The target was a probable subtilase-type protease inhibitor.

Target sequence: MLRRSAAISAATLLCLAGAAGTAEAGSTSLYAPSAVVLSVGKGTDSGAFTVLRAATLSCMPGPSGTHPAPKAACAELKAGFAGGGFEGLLASPNPDRACPQHFDPVTVTLDGVWEGTRTSWQYTFSNACVMGVTLNGGEAFAF

Starting nanobody, numbered sequentially along the chain: EVQLVESGGGLVQAGGSLRLSCVASGITSSVNNMAWYRQPPGNERDWVATINGVFIDYADSVKGRFTVSRDNAKNTLYLQMNSLEPEDTATYYCWDLRRDIWGQGTLVTVSS

Predicted structure:
Amino acid sequence: MLRRSAAISAATLLCLAGAAGTAEAGSTSLYAPSAVVLSVGKGTDSGAFTVLRAATLSCMPGPSGTHPAPKAACAELKAGFAGGGFEGLLASPNPDRACPQHFDPVTVTLDGVWEGTRTSWQYTFSNACVMGVTLNGGEAFAF
Amino acid sequence: EVQLVESGGGLVQAGGSLRLSCVASGITSSVNNMAWYRQPPGNERDWVATINGVFIDYADSVKGRFTVSRDNAKNTLYLQMNSLEPEDTATYYCWDLRRDIWGQGTLVTVSS
Repeated sequence: MLRRSAAISAATLLCLAGAAGTAEAGSTSLYAPSAVVLSVGKGTDSGAFTVLRAATLSCMPGPSGTHPAPKAACAELKAGFAGGGFEGLLASPNPDRACPQHFDPVTVTLDGVWEGTRTSWQYTFSNACVMGVTLNGGEAFAF
Repeated sequence: EVQLVESGGGLVQAGGSLRLSCVASGITSSVNNMAWYRQPPGNERDWVATINGVFIDYADSVKGRFTVSRDNAKNTLYLQMNSLEPEDTATYYCWDLRRDIWGQGTLVTVSS
């Protein structure tokens, strides 16, 4: 009568992984979820943005979702995540990969949870050529 | 290794049409990120068009006359060129943005 109540409370608080764990040996762990909605569209932020496509992506647990290449997208996002955002996806300028200078903006967004933290990130490119070059032909927003 | 081969160039009269093809050989990309550039004789390469996922964009000088399309099953990018003008004379190149590789080009000559 004395044992279960106290032990269950302490063990539940220390070893909780969102669901009840089974045996023992540190097998129950908390995971840091990574699950986001990605979108691509025309325009800039703030109401001028028309979403053309969106995809769900779960990387932990995962990879899964409606994204056409979830394994590659998750690997790319994991590698590009730094400082609370995904600026690591953005290539440095390369003059040998020059794009035209016209302004027909395209925007990508990422919203959800990344490594346990509520995350919202977006980036606007001056045109679709600049998007392709700056994302280095990456998979995450190529749907 | 991936290689791009352009074809379909040639001599055409002003007002005529040509269809260029760019065939990617080797590993198939899961990404539709390609572009057309052209280099007029003695000049720098100029951007013509981009297809990047759902986005298709054209240079003002070709808009309404040129159309880009892609057949992913055949790993082929197309450029349909209508209402050709002498200033469209150039070597046309396709560019794979993901792999950062260029084809060798196909010459288009538009005569008056």

All structures and outcomes below were computed predictions, and none was measured in a laboratory.

## Candidate 1: R98I and D100I

The R98I/D100I mutant was predicted to bind the target far less avidly than the starting design. In the binder's CDR3, Arg98 had formed a salt bridge with target Glu139, and Asp100 another with target Arg97. Isoleucine can pair with neither charge, and the mutant had no reliable docking arrangement. The two mutations' effects could not be separated, and the starting design remained the current lead.

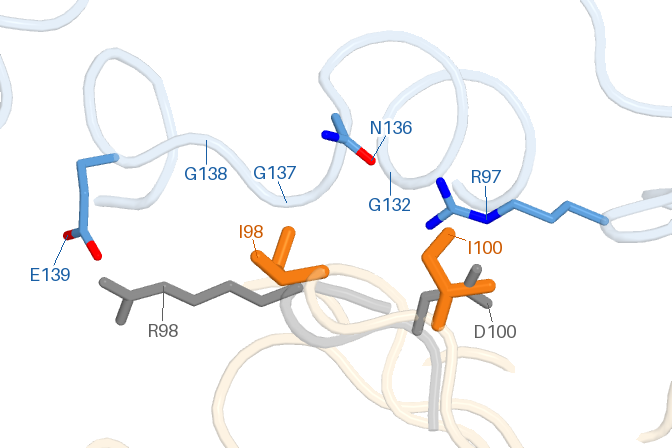
R98I and D100I laid onto the earlier design's pose near target Arg97 and Glu139, with old side chains gray, new ones orange and target residues blue. The close-ups each come from a single predicted structure, whose polar contacts are dashed; some don't hold up in repeat predictions, and the text doesn't count them.

## Candidate 2: V31K

The bottom line on V31K was much poorer predicted binding. Binder Val31, in CDR1, had made no persistent contact with the target, and with lysine the complex could not be modelled with confidence. The contacts did not explain the loss, and the mutation was dropped.

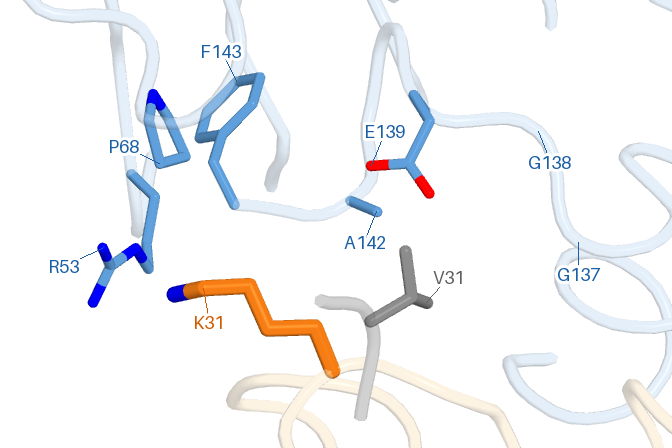
V31K with target Arg53, Glu139 and Phe143.

## Candidate 3: D57N and L97I

The binder with D57N and L97I was expected to bind far less avidly than the current lead. Its Asp57, in CDR2, had hydrogen-bonded to target His102, while its Leu97, in CDR3, had rested against target Gly132 and made a backbone hydrogen bond to target Arg97. No dependable binding mode remained. Either the lost charge or isoleucine's branching near the backbone could have been responsible, and neither mutation was kept.

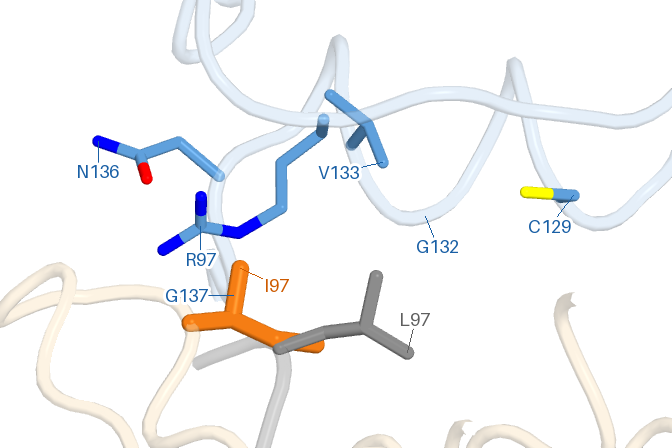
L97I with target Arg97, Gly132 and Val133.

## Candidate 4: T50H

T50H lowered the predicted affinity. Binder Thr50, in CDR2, had only grazed Ala128 and Cys129 on the target's helix, and the histidine mutant's placement was uncertain. A rigid ring may have fitted poorly so close to the helix. Threonine stayed.

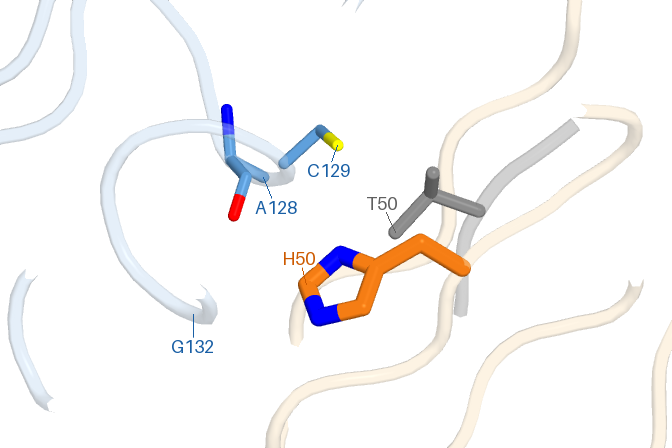
T50H with target Ala128, Cys129 and Gly132.

## Candidate 5: F55I

With F55I, the binder's modelled hold on the target became tighter. Phe55, in CDR2, had lain against target strand residues Val40, Gly41, Lys42, Leu52 and Val106 and helix residues Ala128 and Met131. Isoleucine kept Val40, Lys42, Val106 and Ala128. Meanwhile, binder Asn33 gained a hydrogen bond to the backbone of target Gly137, and binder Asn52 reached target Met131.

The smaller hydrophobic side chain may have let neighboring residues settle closer to the target. This candidate became the current lead.

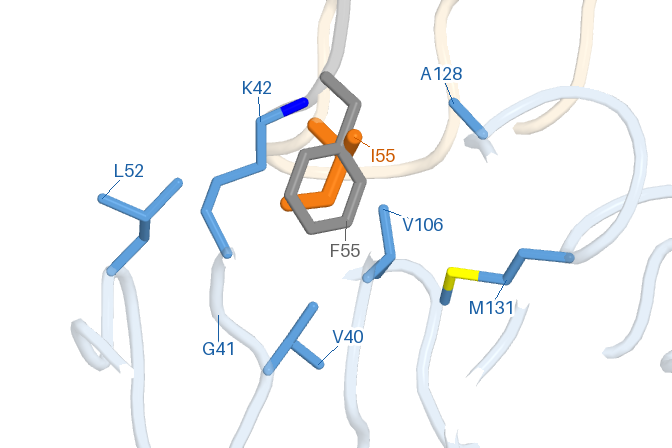
F55I with target Val40, Lys42, Val106, Ala128 and Met131.

## Candidate 6: G53R

The G53R mutant was predicted to bind much less avidly than the current lead. Binder Gly53, in CDR2, had just brushed target Ala142 and Phe143. The new arginine leaned on Ala142 and hydrogen-bonded to its backbone, but binder Asn33 lost target Gly137 and binder Asn52 lost target Met131. This disturbance, or repulsion from the target's own Arg53, may have outweighed the new contacts. The mutation was discarded.

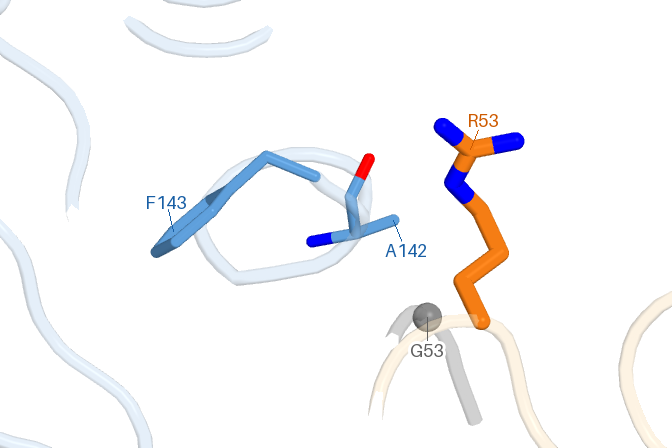
G53R with target Ala142 and Phe143.

## Candidate 7: T50M

For T50M, the verdict was essentially unaffected binding in the prediction. Binder Thr50 had touched target Ala128, and methionine extended that contact to Cys129, while binder Asp57 also met Ala128. The flexible side chain apparently adapted to the helix without offering an advantage, so the current lead kept threonine.

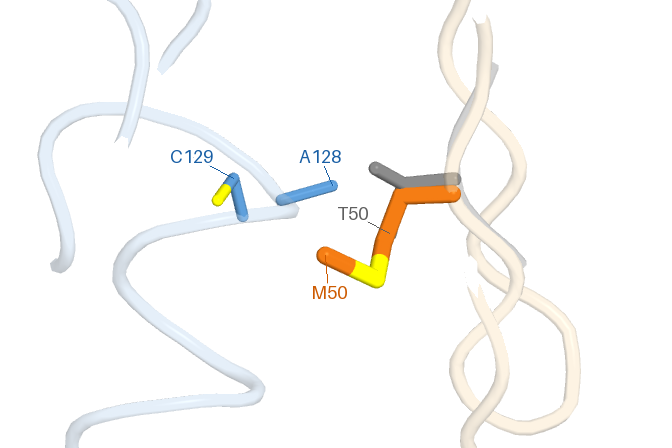
T50M with target Ala128 and Cys129.

## Candidate 8: G53Y and R98N

The binder with G53Y and R98N was expected to bind more avidly than the current lead. Where glycine had offered almost nothing, binder Tyr53 lay against target Arg53, Ala142 and Phe143. Binder Asn98 gave up the salt bridge to target Glu139, but stayed against Gly137 and hydrogen-bonded to the backbone of Asn136. Binder Asn52 gained hydrogen bonds to target Arg53, although binder Asn33 lost target Gly137.

The ring plausibly filled unused space, and the Glu139 salt bridge appeared dispensable in this setting. Neither mutation could be credited alone, and both were carried into the current lead.

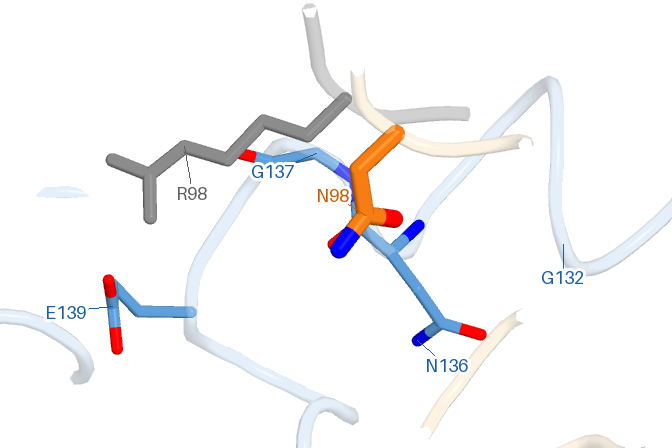
R98N with target Asn136, Gly137 and Glu139.

## Candidate 9: I55Y and D100K

Together, I55Y and D100K sharply lowered the predicted affinity. Binder Ile55 had touched target Leu52, and binder Asp100 had paired with target Arg97. The mutant could not be placed reliably. Tyrosine restored a ring where isoleucine had done better than phenylalanine, and lysine set a positive charge opposite an arginine. Either could have hurt, and both were dropped.

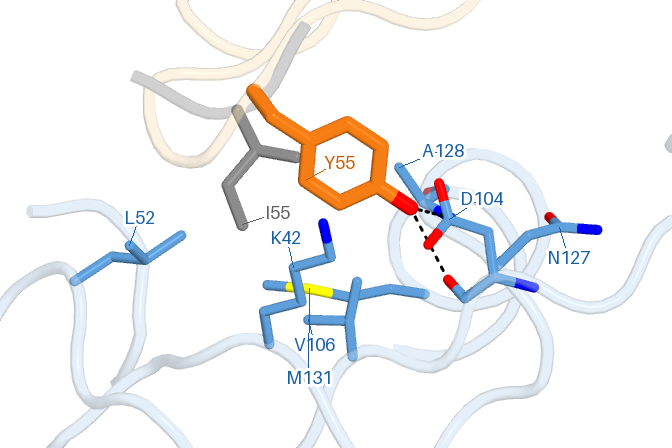
I55Y with target Lys42, Leu52, Val106 and Met131.

## Candidate 10: T50P and Y53E

With T50P and Y53E, the modelled hold on the target became far looser. Binder Thr50 had contacted target Cys129, and binder Tyr53 had covered target Arg53, Ala142 and Phe143. No convincing complex emerged. Proline may have distorted the binder's strand, or glutamate may have been a poor substitute for an aromatic surface. The current lead was unchanged.

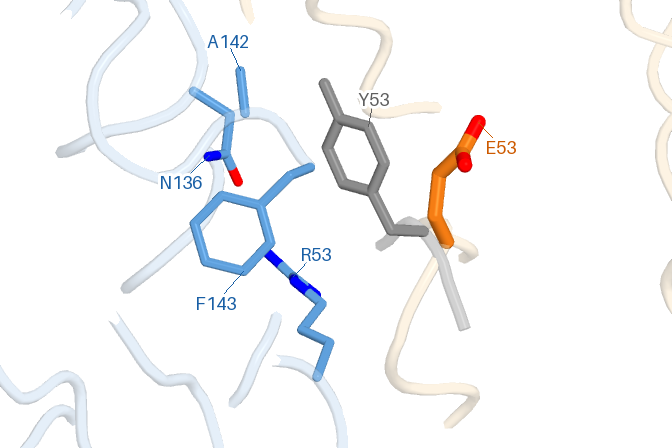
Y53E laid onto the earlier design's pose near target Arg53, Ala142 and Phe143.

## Candidate 11: N52R

The N52R mutant was predicted to bind far less avidly than the current lead. Binder Asn52, in CDR2, had hydrogen-bonded to target Arg53 and Asn136 and touched Met131. With arginine, no trustworthy arrangement was found. A long, positive side chain probably crowded the helix or repelled target Arg53, and it was not retained.

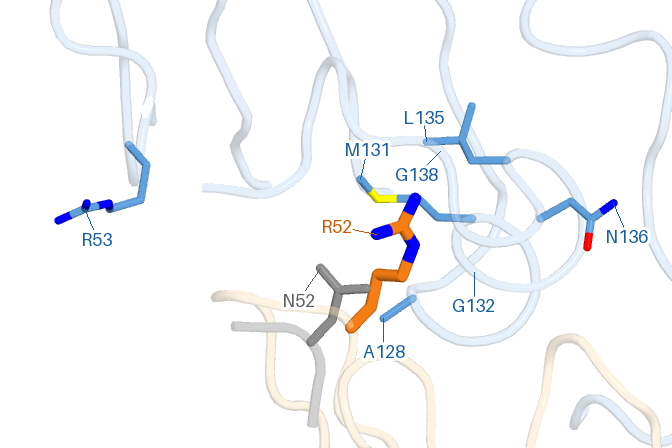
N52R with target Arg53, Met131 and Asn136.

## Candidate 12: N33G

The upshot of N33G was much poorer predicted binding. Binder Asn33, in CDR1, had hydrogen-bonded to the backbone of target Gly132 and rested against Gly132 and Asn136. Glycine made no lasting contact, and CDR2 shifted, with Ile55 gaining contacts and Asn52 losing some. The asparagine side chain seemed to anchor the binder on the helix, and it stayed.

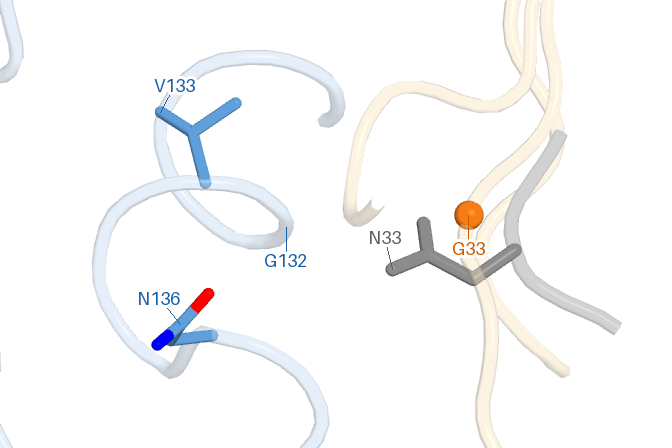
N33G with target Gly132, Val133 and Asn136.

## Candidate 13: D100Q

The binder with D100Q was expected to bind much less avidly than the current lead. Glutamine is polar but uncharged, so it could not reproduce the salt bridge from binder Asp100 to target Arg97, and the docking became uncertain. This single mutation suggested that the charge pair mattered, in keeping with the double mutants carrying isoleucine or lysine here. Aspartate was retained.

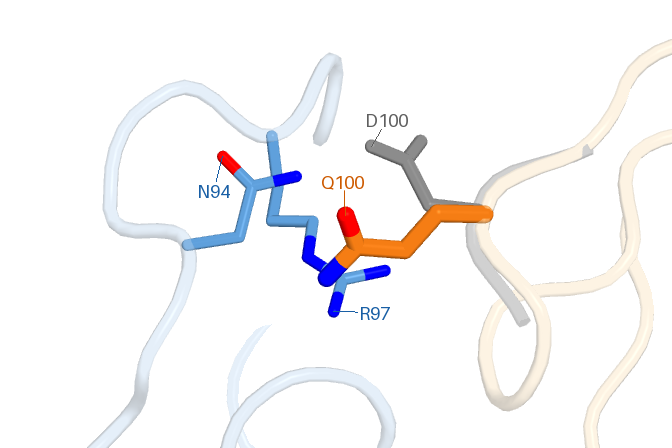
D100Q laid onto the earlier design's pose near target Asn94 and Arg97.

## Candidate 14: N52D and Y53G

Combined, N52D and Y53G greatly lowered the computed affinity. Binder Asn52 had hydrogen-bonded to target Arg53 and Asn136, and binder Tyr53 had reached target Ala142 and Phe143. The mutant had no well-defined binding mode. Removing the ring or burying a charge near target Met131 could each have been costly, and neither mutation was adopted.

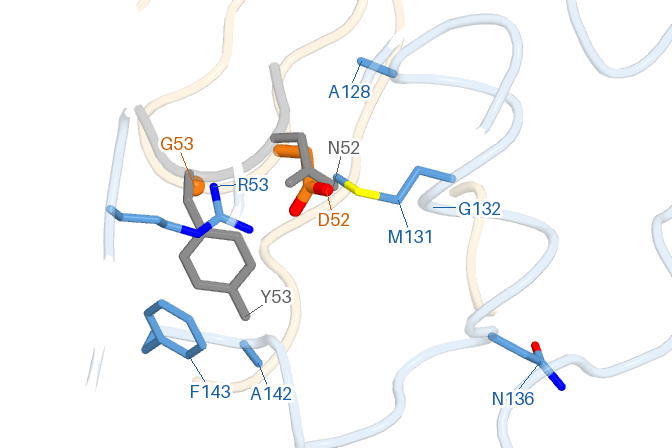
N52D and Y53G with target Arg53, Met131, Asn136 and Phe143.

## Candidate 15: T50V

With T50V, the predicted hold on the target became looser. Binder Thr50 had touched target Cys129, and valine touched both Ala128 and Cys129. However, binder Trp95 lost target Ala98 and Cys99, and binder Asp57 traded a salt bridge with target Lys42 for a hydrogen bond to His102. Since methionine had been tolerated, the missing hydroxyl alone did not explain the result. Threonine remained.

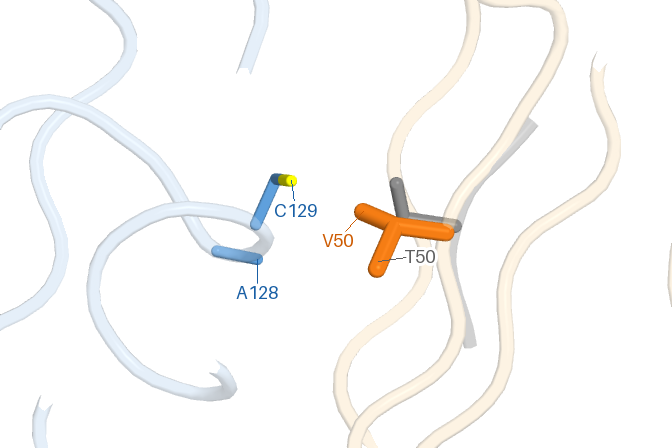
T50V with target Ala128 and Cys129.

## Candidate 16: V54I and D57S

The V54I/D57S mutant was predicted to bind far less avidly than the current lead. In CDR2, binder Val54 had sat against target Leu52 and Arg53, and binder Asp57 had paired with target Lys42. No reliable complex was obtained, although serine removed a possible repulsion from target Asp104. Added bulk or lost charge could have been responsible, and both mutations were dropped.

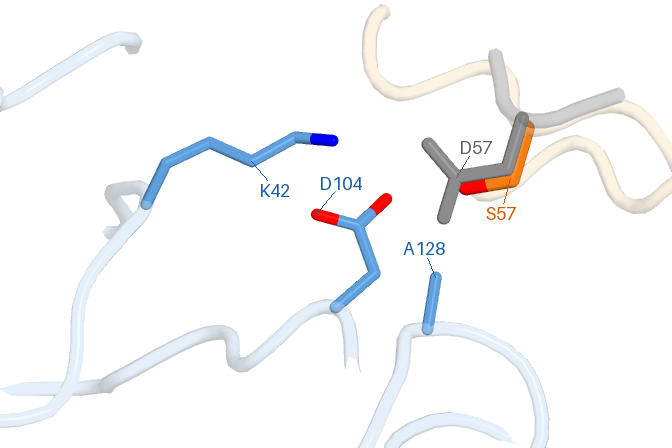
D57S with target Lys42, Asp104 and Ala128.

## Candidate 17: N52A

The bottom line on N52A was improved predicted binding. The binder gave up the hydrogen bonds from Asn52 to target Arg53 and Asn136, and alanine simply touched target Ala128. Binder Tyr53 then left target Arg53 and Phe143, settled against Met131 and Leu135, and hydrogen-bonded to the backbone of Gly138.

The small side chain probably made room for its neighbor's ring to reach the hydrophobic face of the helix. This candidate became the current lead.

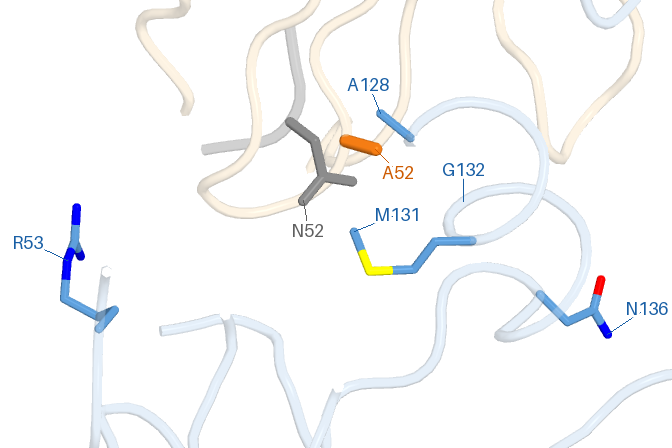
N52A with target Arg53, Ala128, Met131 and Asn136.

## The resulting design

The best design overall carried N52A, G53Y, F55I and R98N. It was predicted to bind far more tightly than the starting nanobody, with a confidently modelled interface.

Final sequence: EVQLVESGGGLVQAGGSLRLSCVASGITSSVNNMAWYRQPPGNERDWVATIAYVIIDYADSVKGRFTVSRDNAKNTLYLQMNSLEPEDTATYYCWDLNRDIWGQGTLVTVSS

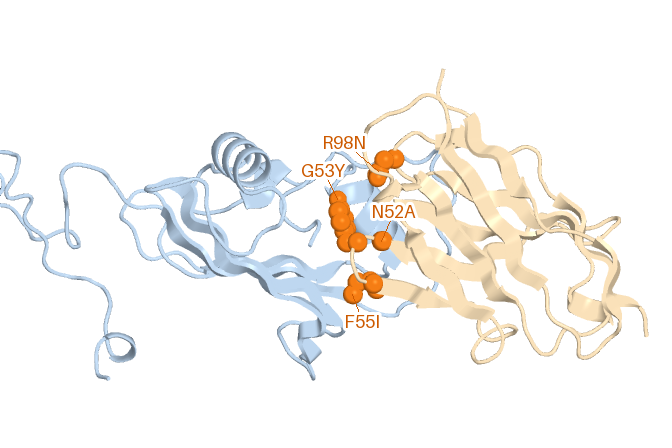
The whole final complex, with the target pale blue, the binder pale orange and side chains that differ from the start as orange spheres.

## What this target wants from a binder

The predictions favored a close hydrophobic fit between CDR2 and the target's helix and adjoining strands. On the binder, this meant a small Ala52, an aromatic Tyr53 against target Met131, Leu135 and Phe141, and an aliphatic Ile55 against target Val40, Val106 and Ala128. Binder position 50 accepted threonine or methionine.

They also favored particular polar anchors on the binder: Asn33 for the backbone of target Gly132, and the negative Asp100 for target Arg97. Asn98 suited the same helix, though it was introduced only together with Tyr53. Binder Val54, Asp57 and Leu97 were changed only in double mutants, so the case for keeping them was weaker. Binder Tyr37, Trp47 and Trp95 contacted the target loop from Arg97 to His102 but were never varied.

The predictions argued against binder arginine at 52 or 53, lysine at 31, histidine or valine at 50, glycine at 33, and loss of the negative charge at 100. A new contact was not enough by itself, and at positions 52 and 55 the models preferred smaller side chains that appeared to let their neighbors fit better.